# A minibinder against a TRCF domain-containing protein

The target was a TRCF domain-containing protein from Gammaproteobacteria, possibly just one domain of it.

Target sequence: MLREPAQNLFHITELKLEANALGIKKIDFGRHGGRILFGAKPNVDVEKIIALIQGEPKVYKMEGGDKLRVIKEMAEGEERVKTLGKILEMLV

Starting minibinder sequence: SLMEVYRALQPLAEKYGLNIKARRKRIRGRIVDIFDAVFNVPDEEDPADYINRIIEDAKRVIKRVAGLEASAWPKKLGGRRYILSVWYVHN

Here is the predicted structure of the unmutated complex.
Amino acid sequence: MLREPAQNLFHITELKLEANALGIKKIDFGRHGGRILFGAKPNVDVEKIIALIQGEPKVYKMEGGDKLRVIKEMAEGEERVKTLGKILEMLV
Amino acid sequence: SLMEVYRALQPLAEKYGLNIKARRKRIRGRIVDIFDAVFNVPDEEDPADYINRIIEDAKRVIKRVAGLEASAWPKKLGGRRYILSVWYVHN
């Protein structure tokens, strides 16, 4: 949403706090998708990772055991924030 | 079968000092086999390298026995102790 930069900043900050609580080390989203890098102690049960991937197997894939690949067109920043929010909600 | 894969993984359990438990779950309408391996990384080994070798060996065994592509989810439990979950989805 172009009109609400301050609202997006608050929402992004909340998402970063949620991601940190799950043990996420880095989030690298771009126009054509991205990756979520987990630390050594992810606070995420394997069954939740499996459920996320099996819900949309063309969108989500595991890479190397520590990265979640996200294959999705996210041209706008709001789309990236929304996608991250959905992922974090499914992993909690 | 779950037990065929479990038995085929036992040489890896001996090689790497793994305590393996197997379970079968229905997740999002599909049957998933999950193998949880608990182990300590030897002091002289780099944890990332050691874990990667276990993952690749486990994927190879699973591909050979079940014909399926496996995924892995490692977690540090503390110190040099880890749990590694290796899983695949049945067709």

All structures and outcomes here are computed predictions, and none has been tested at the bench.

## Strand 3 and its neighbours

The first candidate, A37→V/S71→F/P74→A, was a predicted improvement in binding over the starting design. On binder strand 3, S71 had only grazed target M62, whereas F71 packed against it. A74 kept the proline's contact with target G65 and added a backbone-to-backbone hydrogen bond, plausibly because alanine has the amide hydrogen that proline lacks. V37, on strand 2, had no steady target contact, just like the alanine before it.

Elsewhere, binder K75 gained a hydrogen bond to the backbone of target V44, and binder R30 lost one to target Q54. No single change could take the credit. All three were carried forward into the template, the best design so far, on which the next candidate was built.

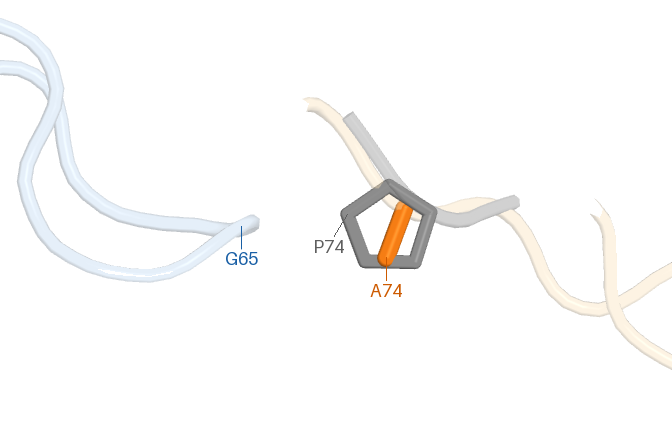
P74→A beside target G65, with the old side chain in gray, the new one in orange and the target in blue. The close-ups each come from a single predicted structure, whose polar contacts are dashed; only those that persist from model to model count as bonds in the text.

With I34→V/A72→I/K75→S, predicted binding came out far weaker than for the template, and the binder could not be placed with confidence. In the template, I34 packed on target I50, A72 brushed target M62, G64 and G65, and K75 lay against target P42 while bonding to V44. Serine may have been too short to do the lysine's job, but the other changes could also have contributed.

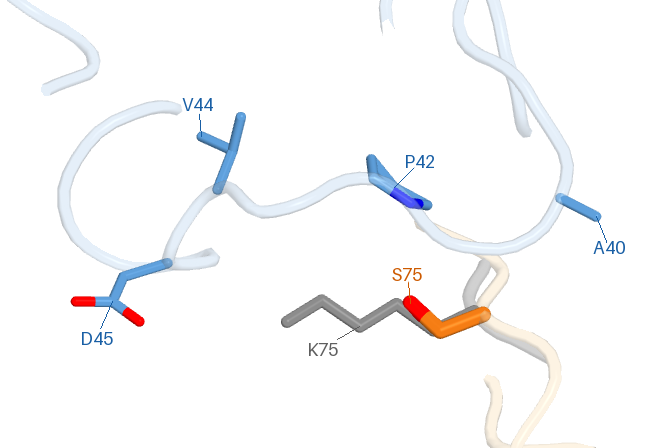
K75→S with target A40, P42, V44 and D45.

In the W73→I/K75→T variant, the modelled interaction was greatly weakened, again with no reliable binding arrangement. Binder W73 had filled a hydrophobic patch made of target F38, P42, V44, V46, I49 and M62, and had hydrogen-bonded to the V44 backbone. This candidate replaced both residues that bonded to V44, so their effects could not be separated.

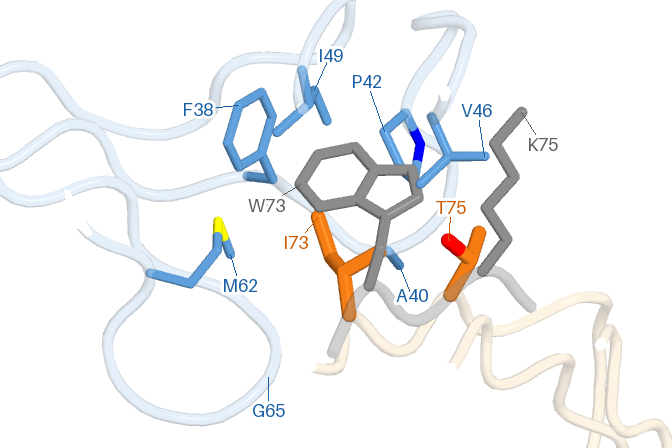
W73→I/K75→T among target F38, A40, P42, V46, I49, M62 and G65.

Following R30→S/I34→V/K75→R, the binder was predicted to bind more weakly. R75 still packed on target P42 but lost the bond to V44, suggesting that length and positive charge did not make arginine equivalent to lysine. On strand 2, the shorter V34 only skimmed target I50, and S30 gave up a faint contact with target Q54. Binder R28 also came away from target Q54 and G55, and binder F71 from target M62. Any of these losses might have mattered, and the template stayed as it was.

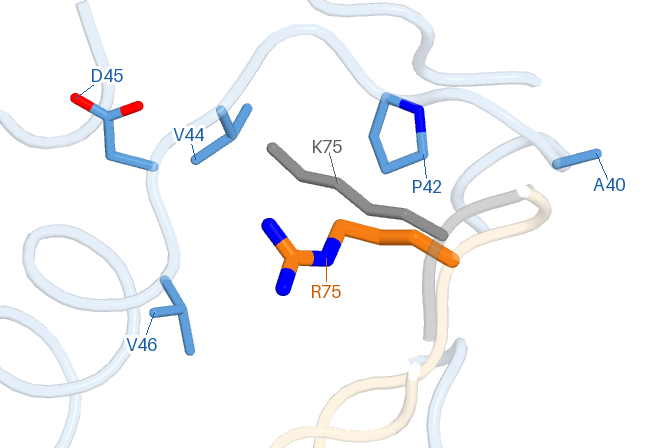
K75→R with target A40, P42, V44, D45 and V46.

## Strand 4 and the loop at binder R28

In terms of predicted binding, V89→L was a step backward from the template. Both side chains packed on target Q54 from strand 4, but with leucine, binder R28 lost its own contact with Q54 and binder K75 lost its bond to target V44. The longer side chain may have shifted how the binder sat, since the effects reached beyond the changed position.

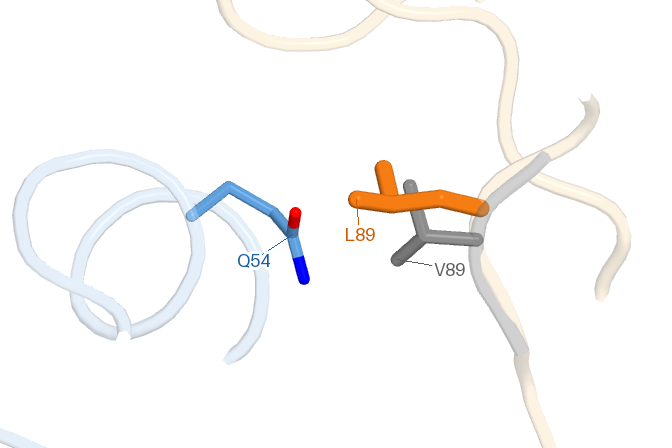
V89→L beside target Q54.

With R28→N/W87→L, computed binding came out much weaker than for the template, and no dependable complex emerged. In the template, the loop residue R28 lay along target A51, Q54 and G55, while W87 on strand 4 covered target V46, I49, I50, I53 and M62. Leucine is hydrophobic but may have been too small to span that surface. The simultaneous shortening of R28 left the cause open.

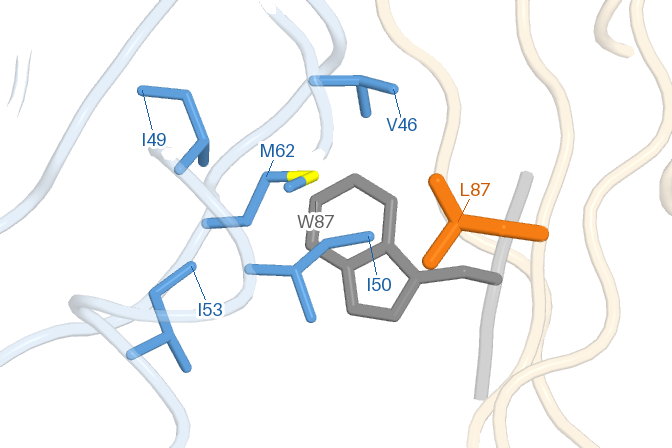
W87→L with target V46, I49, I50, I53 and M62.

## The binder's helices and the sheet

In the P11→E variant, the predicted interaction was greatly weakened. Neither residue at this position in binder helix 1 made steady contact with the target. Yet on strand 3, F71 lost its packing on target M62, A74 its packing on target G65, and K75 its bond to target V44. An indirect effect on the binder's shape was possible, but the contacts at position 11 offered no explanation.

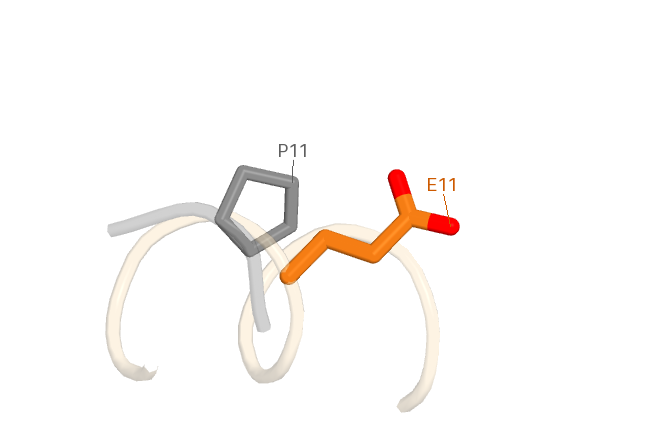
P11→E, with the old binder laid onto the new pose and no target residue near enough to draw.

Following R28→Y/I55→Y/S85→L, the binder was expected to bind far more weakly, and its position on the target became uncertain. All three changes introduced bulky side chains: in the loop facing target A51, Q54 and G55, in helix 2 near target G64 and G65, and on strand 4 against target V46. Crowding was conceivable, but could not be traced to any one site.

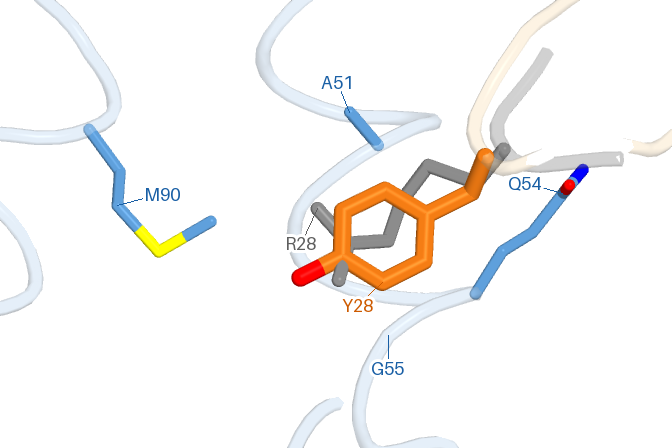
R28→Y with target A51, Q54, G55 and M90.

In terms of predicted binding, K75→L was a large step backward, leaving no trustworthy pose. Here the lysine was changed alone. Leucine could in principle pack on target P42, but it has no side-chain donor for the backbone of target V44. Serine, threonine and arginine had also appeared here in weaker candidates, so a reasonable inference was that this site suited lysine's particular reach and terminal amine.

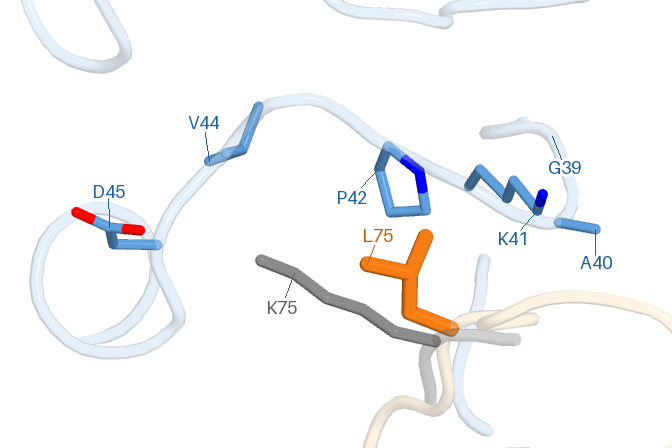
K75→L, with the variant laid onto the earlier design's pose, beside target G39, A40, K41, P42, V44 and D45.

With I55→T, modelled binding came out far weaker than for the template, with no well-defined placement on the target. Binder I55 had touched target G64 and G65 only lightly, which hardly explained so large an effect. Threonine is smaller and more polar, so it may have disturbed the packing of helix 2 within the binder.

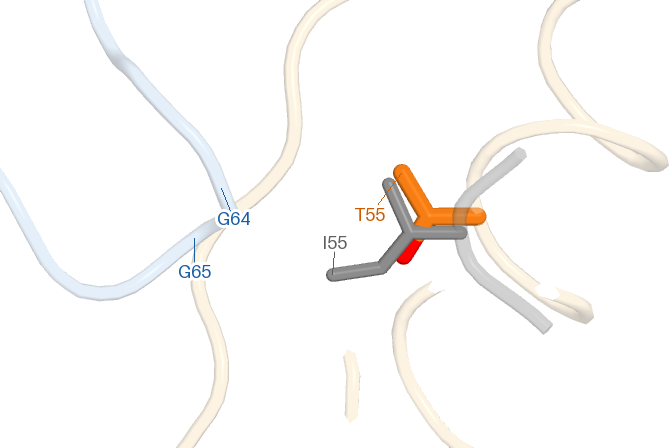
I55→T near target G64 and G65.

## The target's hydrophobic face

In the W73→L variant, the predicted interaction was greatly strengthened. Of the tryptophan's contacts, leucine kept only those with target V46 and I49, and it made no hydrogen bond to target V44. Binder W87 also lost contact with target I53, while binder I27 gained a backbone hydrogen bond to target Q54.

The contacts did not readily explain the gain, though removing the large indole may have let the binder settle more comfortably. The result also showed that tryptophan was dispensable here, making K75→T a plausible cause of the earlier W73→I/K75→T outcome, without clearing isoleucine. This candidate became the template.

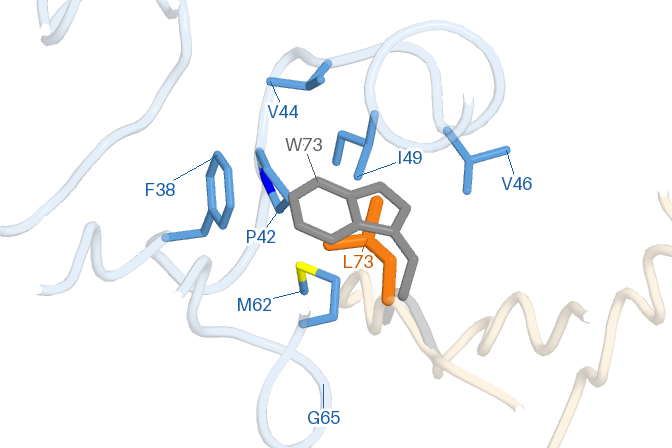
W73→L with target F38, P42, V44, V46, I49, M62 and G65.

Following W87→N, the binder was predicted to bind far more weakly than the new template and could not be positioned reliably. W87 had packed on target V46, I49, I50 and M62, a nonpolar surface poorly suited to a small polar amide. Together with the earlier candidate carrying leucine, this suggested that position 87 needed a broad hydrophobic side chain.

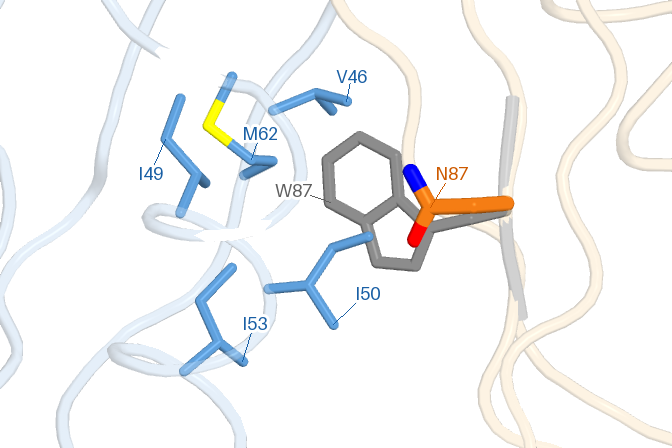
W87→N, with the variant laid onto the earlier design's pose, beside target V46, I49, I50, I53 and M62.

In terms of computed binding, E69→T/A72→M was a large step backward. The binder loop residue E69 had been just within reach of target K61, and T69 had no steady contact. M72, although much larger than alanine, only brushed target M62 and G65 and no longer touched G64. A lost charge attraction or an awkward methionine might have contributed, but such faint contacts did not account for the size of the drop.

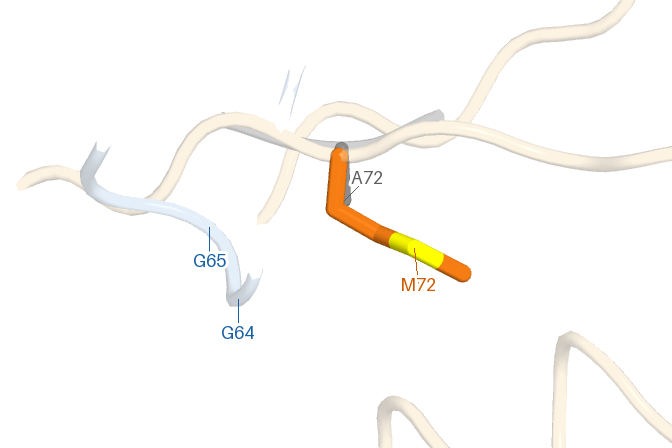
A72→M near target G64 and G65.

With L73→F/S85→F, predicted binding came out stronger than for the template. F73 kept target V46 and I49 and recovered the contacts with target F38 and P42. F85 packed on V46 as the serine had, but offered it a nonpolar ring, and binder K76 gained packing on target K41. Phenylalanine at 73 may have covered more of the patch than leucine without the bulk of tryptophan, although neither change was tested alone. Both entered the template.

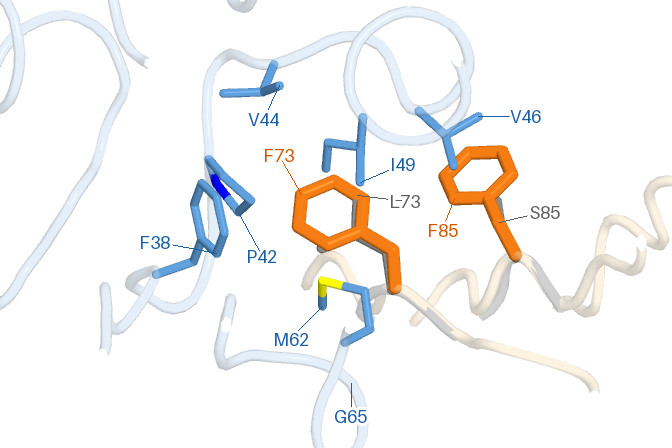
L73→F/S85→F with target F38, P42, V44, V46, I49, M62 and G65.

## Backbone contacts along strand 3

In the A74→L/K76→R variant, the predicted interaction was preserved at about the template's level. L74 kept the packing and backbone hydrogen bond with target G65, and R76 kept both with target A40. R76 no longer packed on target K41, and its positive charge lay close to that lysine's. Bonds between backbones can survive a change of side chain, which probably explained the tolerance. The template was retained.

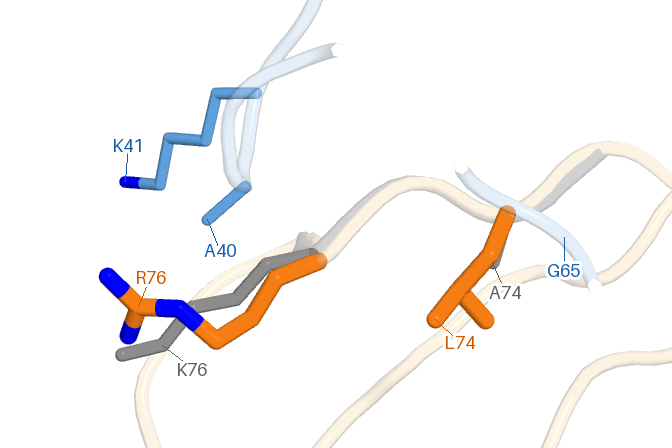
A74→L/K76→R with target A40, K41 and G65.

Following K76→P, the binder was predicted to bind much more weakly. P76 still packed on target A40 but lost the backbone hydrogen bond to it and the contact with target K41. Neighbouring K75 also came off target P42. Proline has no amide hydrogen and restricts the backbone, which probably explained why it fared so much worse than arginine.

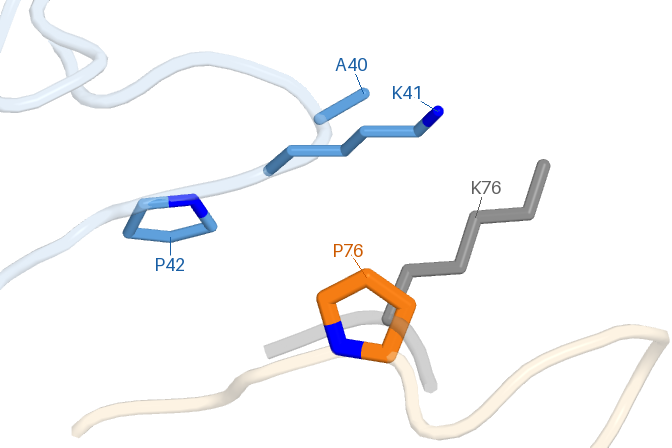
K76→P with target A40, K41 and P42.

## What the target favored

The best design was the L73→F/S85→F candidate, which differed from the start by A37→V/S71→F/W73→F/P74→A/S85→F. It had a confidently modelled interface and was predicted to bind far better than the starting design.

Final sequence: SLMEVYRALQPLAEKYGLNIKARRKRIRGRIVDIFDVVFNVPDEEDPADYINRIIEDAKRVIKRVAGLEAFAFAKKLGGRRYILFVWYVHN

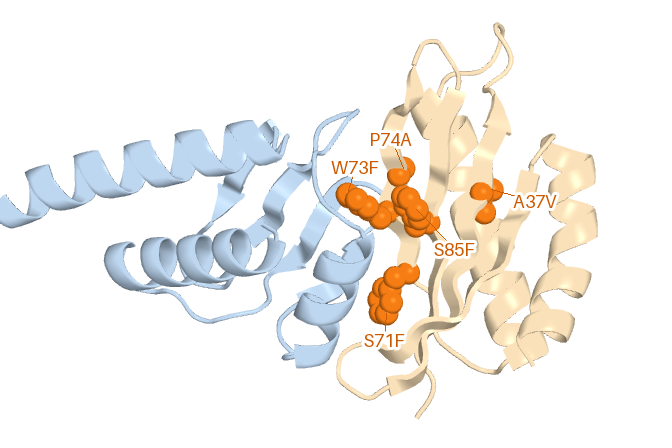
The whole final complex, with the target in pale blue, the binder in pale orange and the side chains that differ from the start as orange spheres.

The predictions favored hydrophobic cover for target F38, P42, V46, I49, I50 and M62. That meant tryptophan at binder position 87 and leucine or phenylalanine, rather than tryptophan, at 73. Phenylalanines at 71 and 85 packed on target M62 and V46, though each arrived with other changes. Binder I27, V32 and I34 covered target I50, while binder R23 and K25, never varied, formed salt bridges with target E47.

Along strand 3, the predictions favored lysine at 75 to reach the backbone of target V44, and residues at 74 and 76 able to pair with the backbones of target G65 and A40. They argued against proline at 76, a small polar residue at 87 and leucine in place of valine at 89. They also favored keeping binder P11 and I55, where single changes were costly despite little or no direct contact with the target.